Researcher: The target is a bacterial DUF1905 domain-containing protein: MLRYEMRAEIWVYPGKGGWHFVTLPVEFAARIKAAMAGLARPWGSLGITAAIGKTKWQTSLFPDKASGSLLLPVKASVRQREGLKAGDSPTLTIEVEL

The starting antibody Fv, with HC and LC each numbered sequentially, is: VH: QVQLVQSGAEVKKPGSSVKVSCKASGGSISTYAVSWVRQAPGQGLEWMGWIIPISGMKNYAQKFQGRVIITADESSNTAYMELNSLKSEDTAVYYCAKEVSYYTSSGRPTSIDALAIWGQGTMVTVSS VL: DIVLTQTPLSLPVSLGDQASISCRSSQSIDPNLDDTFLHWYLQKPGQSPKLLIYKFSNRFSGVPDRFSGSGSGTDFTLKISRVEAEDLGVYFCSQSDLEDGITFGAGTKLELK

This is the structural model for those sequences.
């Protein structure tokens, strides 16, 4: 179990509906990638629990060429419950089950 | 108008691999998702995965994790699907299909999140 | 995973009839959120599928206004107000989600009596 706490800006992905993401800090992404390499697992098999404020949810991480990092989706239901929009920089916790 | 043209039919033996190409014309493949969907004879539609070529972001259906590789080459405006360790139950028509955009009231383009443009299909037959 | 159950599996009609095709999802889909969407496709014999309705009720470009989509929660419906010969084929409902991917119903064959 890897656990990270971070503050990251929510932004809108232009190529896939109104999807909102945060970009993980590159150093956190590198630690997750290193852990994944040791397990030889595909990205879709990674169990991710994210939390913002009082809301906790299961999600995935997506590799991103442009940033060299990982993207975490922030679903509309989460944004609605926490009063979040693009441009906000909430504190979020990520728990990675390896 | 965007059109998707796929590579020709293939006959394969069990245990081999197939790679199907999907070339776009009349528009770029880069910005919106390209999915691969298959249809076994007399059966329904089964999604395999998608890629957004400009970002490299991709997602595979759990059933195909570890066997499917979806890629794109923006310079040739072509997407690819490779399926490894073929079995007779992989006999199907394989389609590529592409999402398109609409403009919101803010004037920004956004995806319709549906498969708007389909290739003609590629029959892959796996027989021993 | 979401399972989509279509009924009926076969729908015999006469030209000019109204037709109604049901799609039930195993999980509730909220049309007011931008997370998960429901779509409808038509596959005519020997052809690739084509998009009819995206995001619950929006007709895609070139789709006649005799097609309409509706529903919420677990129950979704495609209606054809006056069936024409060009409408015959297999209709698929589909759910899309960025993380979970795409699911299709088993299809409903619209055919002449």
């Amino acid at each position: 179990m890897l656990r990270y706490e971070m503050r990251a800006e929510i932004w809108v992905y232009p190529g896939k509906g109104g999807w909102h993401f945060v970009t993980l800090p590159v150093e956190f992404a590198a630690r997750i990638k290193a852990a994944m390499a040791g397990l030889a697992r595909p990205w879709g098999s990674l169990g991710i629990t994210a939390a913002i404020g009082k809301t906790k949810w299961q999600t995935s991480l997506f590799p991103d060429k442009a940033s060299g990092s990982l993207l975490l989706p922030v679903k509309a239901s989460v944004r609605q419950r926490e009063g979040l929009k693009a441009g906000d920089s909430p504190t979020l916790t990520i728990e990675v089950e390896l | 108008q965007v059109q998707l043209v796929q590579s020709g039919a293939e006959v394969k033996k069990p245990g081999s691999s197939v790679k199907v190409s999907c070339k776009a014309s009349g528009g770029s493949i880069s910005t919106y998702a390209v999915s691969w969907v298959r249809q076994a004879p007399g059966q329904g539609l089964e999604w395999m995965g998608w890629i957004i070529p400009i970002s490299g972001m991709k997602n595979y259906a759990q059933k195909f994790q570890g066997r499917v590789i979806i890629t794109a080459d923006e310079s040739s405006n072509t997407a690819y699907m490779e399926l490894n360790s073929l079995k007779s139950e992989d006999t199907a028509v394989y389609y590529c299909a592409k999402e398109v955009s609409y403009y919101t009231s803010s004037g920004r383009p956004t995806s319709i999140d549906a498969l708007a443009i389909w290739g003609q299909g590629t029959m892959v037959t796996v027989s021993s | 995973d979401i399972v989509l159950t279509q009924t009926p599996l076969s729908l015999p009609v006469s030209l000019g009839d109204q037709a109604s095709i049901s799609c039930r999802s195993s999980q509730s889909i909220d049309p007011n959120l931008d997370d998960t969407f429901l779509h409808w496709y038509l596959q005519k014999p020997g052809q690739s599928p084509k998009l009819l309705i995206y995001k619950f009720s929006n007709r895609f470009s070139g789709v006649p206004d005799r097609f309409s989509g509706s529903g919420s929660g677990t129950d979704f419906t495609l209606k054809i107000s006056r069936v024409e010969a060009e409408d015959l084929g297999v209709y698929f409902c589909s759910q899309s989600d960025l993380e979970d991917g795409i699911t299709f119903g088993a299809g409903t064959k619209l055919e002449l009596k």

Modeller: Nothing here has been made or tested; all structures and binding effects are predictions.

Researcher: HC Y32 rests against target G15, and LC L33 against target A76 and S77. LC E99 touches target T59, F62 and P73, hydrogen-bonds to T59 and S60, and forms a salt bridge with K75. Is combining HC Y32K, LC L33T and LC E99D an upgrade?

Modeller: No, it's a large predicted downgrade, with no reliable binding pose. The shorter aspartate may not reach glutamate's partners, but no single mutation can be blamed. The starting design remains the reference.

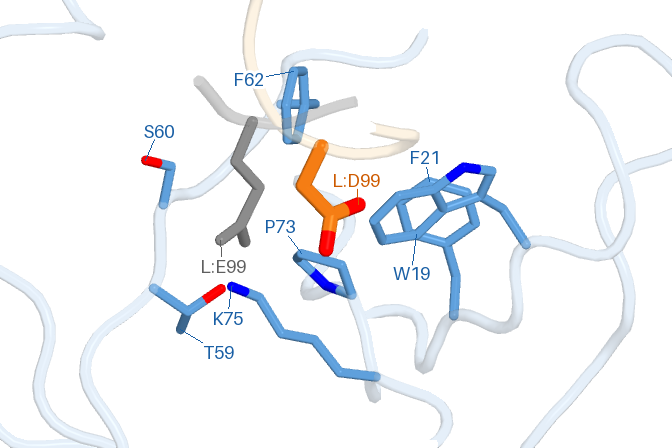
LC E99D overlaid on the reference pose near target T59, S60 and K75, with the old side chain gray, the new orange and target residues blue. Throughout, dashed lines are the polar contacts of just the one model drawn; the discussion ignores those that don't recur across predictions.

Researcher: HC A116, in CDR-H3, has no consistent target contact. Does A116V make the binder stick better?

Modeller: Yes, predicted binding improves, and this becomes the reference. The contacts don't explain it: valine also stays clear of the target, and HC D113 loses its salt bridge to target K16.

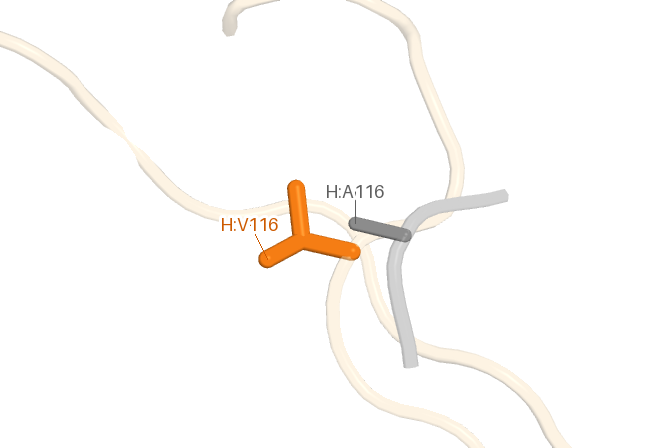
HC A116V, with no target residue close enough to draw.

Researcher: With LC L33E, replacing the leucine against target A76 and S77, does the binder become less sticky?

Modeller: Yes, less sticky in the prediction. Glutamate keeps only A76. LC D34 gains target G18, while LC D35 loses target K75. A charge probably suits this small, uncharged patch less than leucine does.

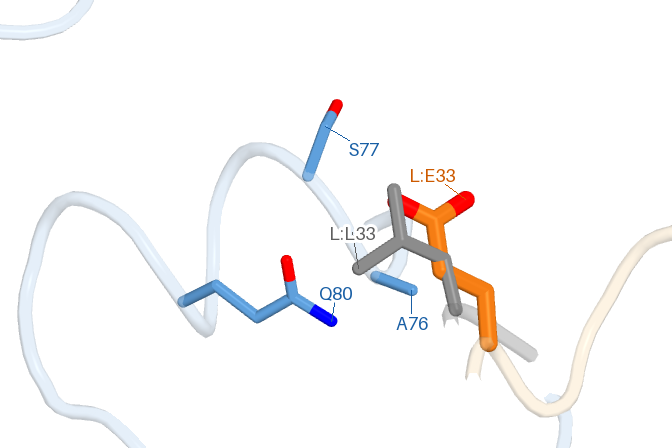
LC L33E beside target A76, S77 and Q80.

Researcher: HC N59 lies against target F62. What happens to binding with N59Y?

Modeller: Predicted binding deteriorates sharply, and the pose becomes uncertain. An aromatic partner for F62 sounds attractive, but there may be no room for a ring.

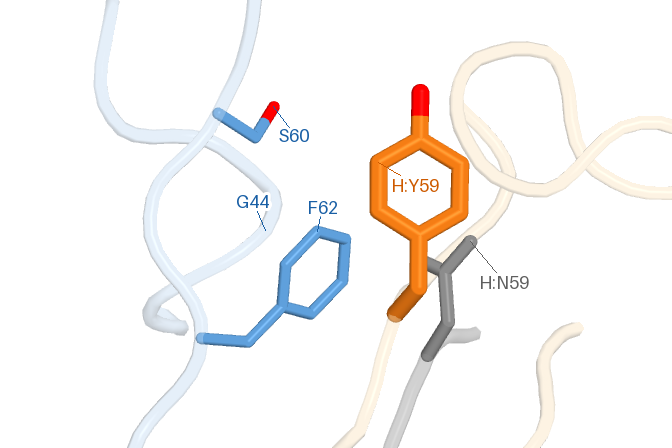
HC N59Y near target G44, S60 and F62.

Researcher: HC T31 grazes target G15, HC E99 forms a salt bridge with target K16, and HC D113 hydrogen-bonds to target G17's backbone. Imagine HC T31H, E99K and D113R together. How would affinity compare?

Modeller: Predicted affinity is far lower, with no dependable pose. Turning two acids into bases near K16 probably causes repulsion, though the mutations aren't separated.

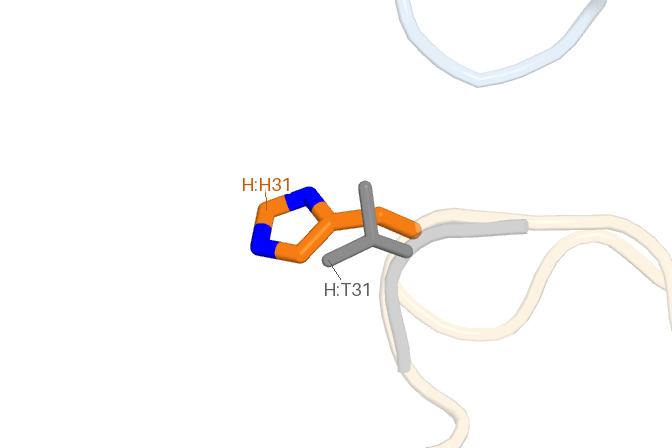
HC T31H overlaid on the reference pose, with no target residue close enough to draw.

Researcher: LC F37 just brushes target G17. Is F37Y an upgrade?

Modeller: No, it's a predicted sideways move, so the reference stays. Tyrosine brushes target G18 instead. LC D34 gains contact and a backbone hydrogen bond with G18, while LC D35 loses target K75. This marginal position seems to tolerate the added hydroxyl.

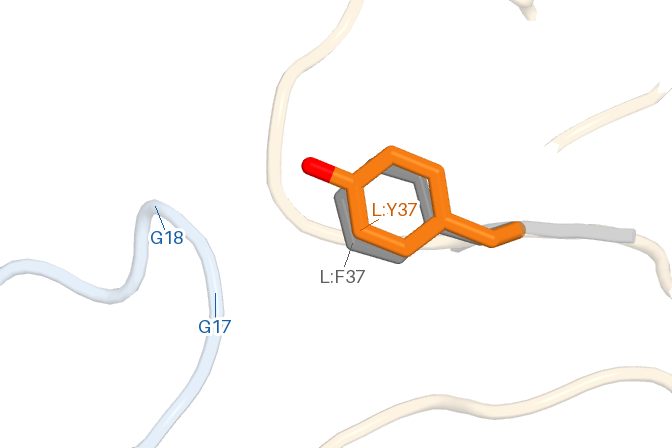
LC F37Y beside target G17 and G18.

Researcher: HC I54 lightly touches target Y13 and K65. Does I54Y improve binding?

Modeller: No, predicted binding worsens. Tyrosine makes the same faint contacts, and LC L98 loses target F62. The extra bulk may shift the fit without adding anything useful.

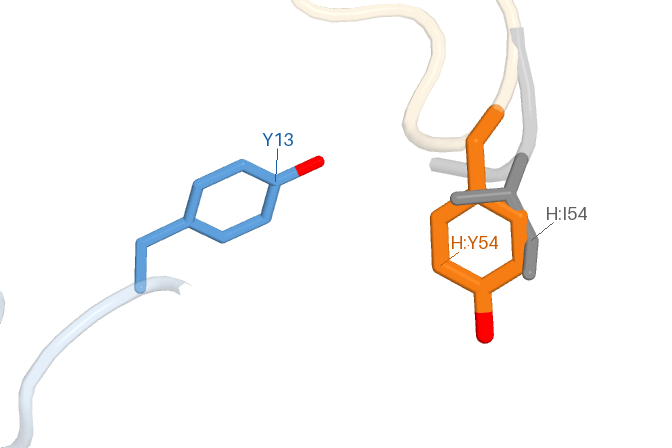
HC I54Y beside target Y13.

Researcher: LC E99 still hydrogen-bonds to target T59 and S60 and touches F62 and P73. Does LC E99R make the binder less sticky?

Modeller: Yes, far less sticky by prediction, with no trustworthy pose. Arginine's side chain can't accept those hydrogen bonds, and its positive charge may be repelled by nearby target K75.

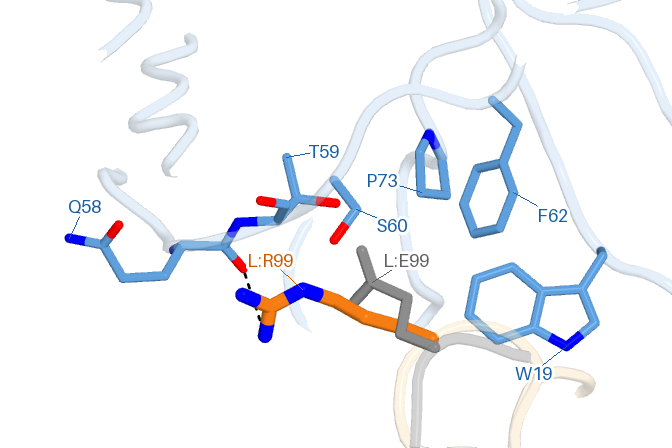
LC E99R near target W19, T59, S60, F62 and P73.

Researcher: LC D97 only skims target W19. What happens with D97L?

Modeller: Binding is expected to deteriorate greatly, and the model can't place the binder reliably. So faint a contact doesn't explain that; perhaps the aspartate helps shape CDR-L3.

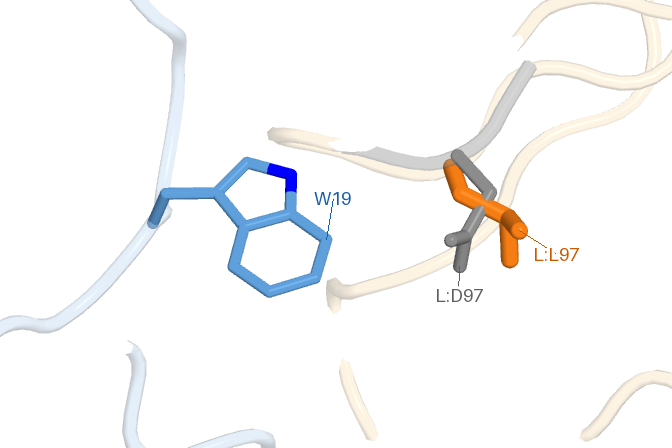
LC D97L overlaid on the reference pose beside target W19.

Researcher: LC L98 nestles among target K16, W19, F21, F62 and P73. How would affinity compare with L98Q?

Modeller: Computed affinity is much lower, and the pose is unresolved. This largely aromatic surface probably suits a compact nonpolar side chain, whereas burying an amide is costly.

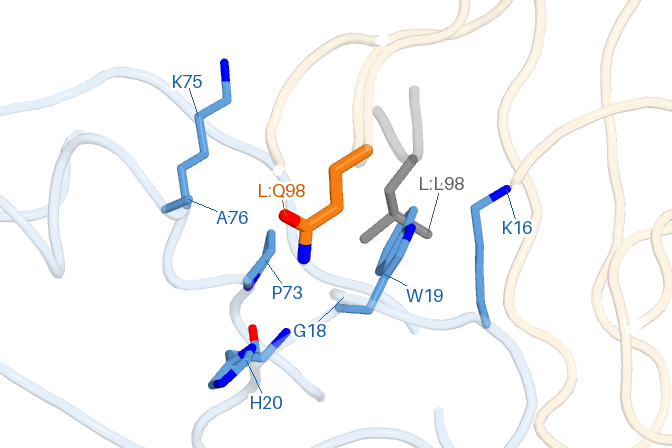
LC L98Q near target K16, W19 and P73.

Researcher: HC A33 makes slight contact with target G15 and K16. Is A33L an upgrade?

Modeller: Yes, it's a predicted upgrade and the new reference. Leucine reaches target W19, as do HC W50 and I52 now, and HC Y32 gains target K16. HC S55 loses its contact and hydrogen bond with target Y13, and HC D113 its bond to target G17. Nonpolar packing around the tryptophan likely outweighs those losses.

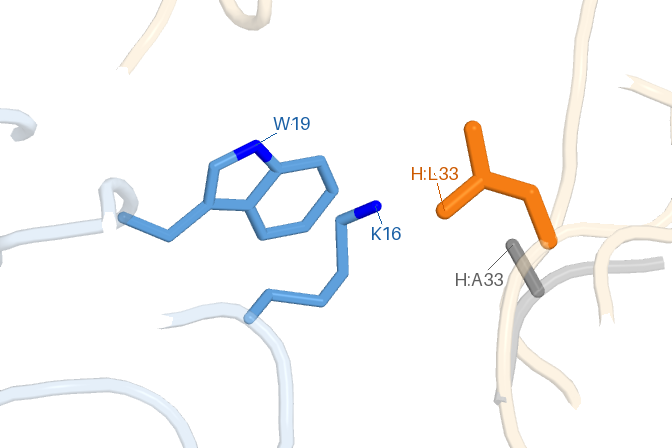
HC A33L beside target K16 and W19.

Researcher: HC Y32 now touches target G15 and K16. LC D35 touches target G18 and A76, hydrogen-bonding to the latter's backbone, and LC L98 meets target W19, F21 and F62. Do HC Y32I, LC D35Q and LC L98Y together improve binding?

Modeller: No, predicted binding is far worse, without a credible pose. Tyrosine may crowd the aromatic patch, but either of the other mutations could also be responsible.

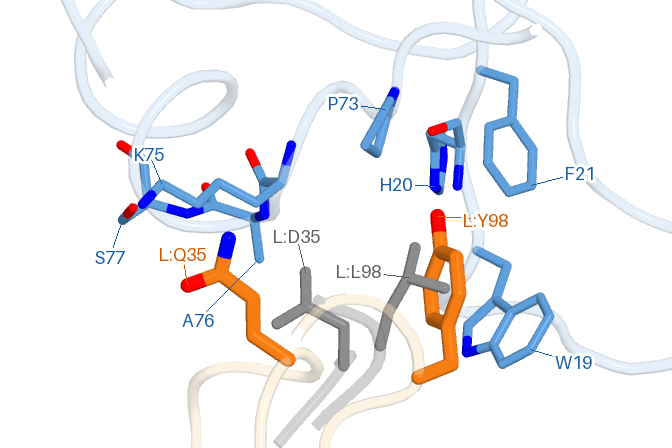
LC L98Y and D35Q overlaid on the reference pose near target W19, F21, K75 and A76.

Researcher: In this reference, LC L33 touches only target A76. Does L33E make it less sticky here?

Modeller: Yes, it is again modelled as less sticky. Glutamate retains A76, so lost contact isn't the explanation. A charge may fit poorly against alanine, especially beside the acidic LC D34 and D35.

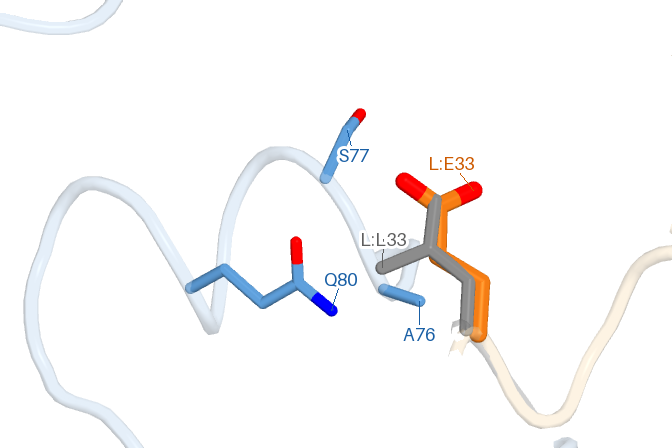
LC L33E near target A76, S77 and Q80.

Researcher: HC E99 keeps its salt bridge to target K16. What happens with HC E99Q?

Modeller: Predicted binding deteriorates severely, leaving the pose in doubt. Glutamine is nearly the same shape but neutral, which suggests that the charge itself matters.

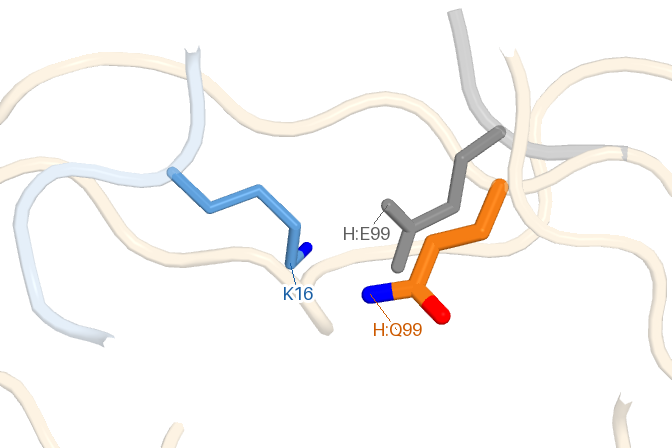
HC E99Q overlaid on the reference pose beside target K16.

Researcher: HC K58 grazes target F62, while HC Y103 and LC N32 make no lasting target contact. How would affinity compare with HC K58Y, HC Y103R and LC N32D together?

Modeller: Predicted affinity is higher, and all three join the reference. HC Y58 lies against target P63; the other two still make no consistent contact. Aromatic rings pair well with proline, a plausible contribution, but the gain belongs to the set.

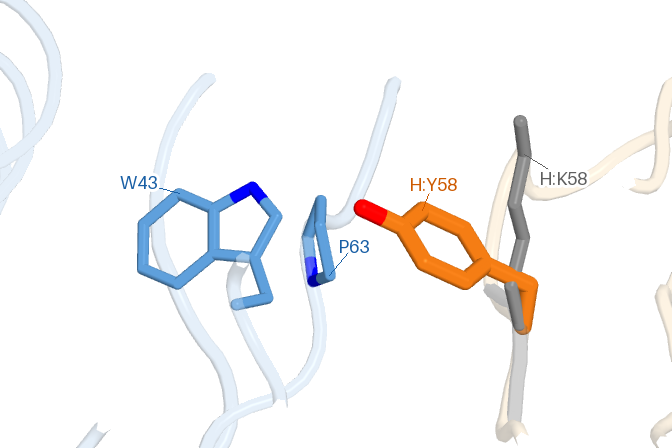
HC K58Y beside target W43 and P63.

Researcher: HC P53's backbone hydrogen-bonds to target K65. LC D34 touches target G18 and forms a salt bridge with R79. LC E99 hydrogen-bonds to target T59 and touches P73. Is combining HC P53L, LC D34N and LC E99S an upgrade?

Modeller: No, it's a predicted downgrade. HC L53 keeps the backbone bond. LC N34 trades the salt bridge for a backbone bond with target G18, and LC S99 has no stable contact. HC E74 also loses its salt bridge to target K65, and LC D35 its bond to target A76. These losses plausibly add up, though their shares are unknown.

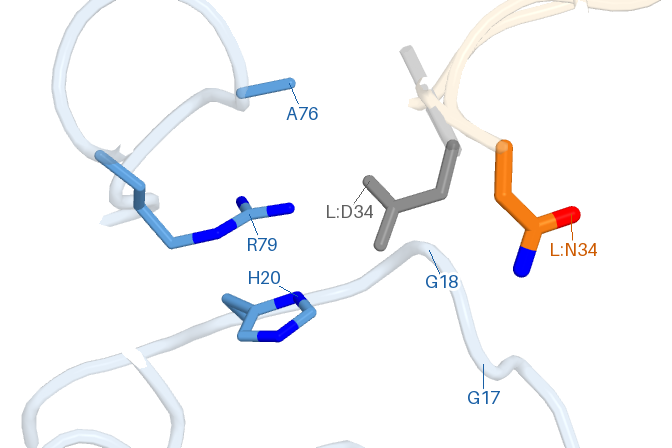
LC D34N near target G18, A76 and R79.

Researcher: Which design is best overall?

Modeller: The one carrying HC A33L, K58Y, Y103R and A116V with LC N32D. It is predicted to bind far better than the start, with a confidently modelled interface: VH: QVQLVQSGAEVKKPGSSVKVSCKASGGSISTYLVSWVRQAPGQGLEWMGWIIPISGMYNYAQKFQGRVIITADESSNTAYMELNSLKSEDTAVYYCAKEVSYRTSSGRPTSIDALVIWGQGTMVTVSS VL: DIVLTQTPLSLPVSLGDQASISCRSSQSIDPDLDDTFLHWYLQKPGQSPKLLIYKFSNRFSGVPDRFSGSGSGTDFTLKISRVEAEDLGVYFCSQSDLEDGITFGAGTKLELK

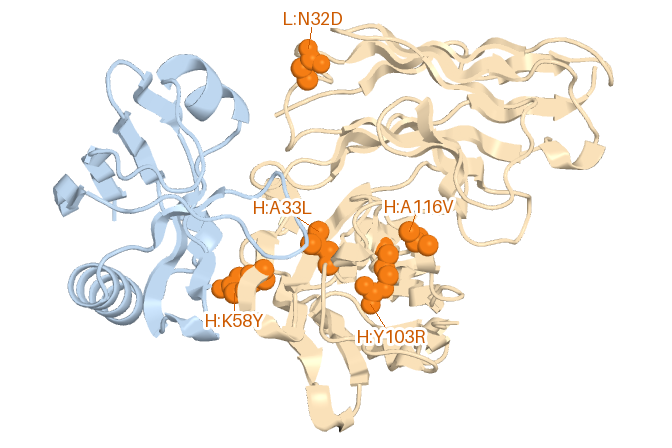
The final complex, with the target pale blue, the binder pale orange and side chains differing from the start as orange spheres.

Researcher: What does this target want from a binder?

Modeller: The predictions favor nonpolar cover for its aromatic residues Y13, W19, F21 and F62. Leucines at HC 33 and LC 98 have the most direct support, with HC W50, I52 and M57 completing the cluster. They also favor leucine at LC 33, against target A76.

Around that core, the modelled interface uses acids: HC E99 and D113 for target K16, LC D34 and D35 for target R79, HC E74 for target K65, and LC E99 to hydrogen-bond with target T59. HC V116 helps for unclear reasons, and HC Y58 is supported only alongside HC R103 and LC D32.

The predictions disfavor neutralizing HC E99, reversing the charge of LC E99, putting glutamine at LC 98 or glutamate at LC 33, replacing LC D97 with leucine, and introducing tyrosine at HC 54 or 59.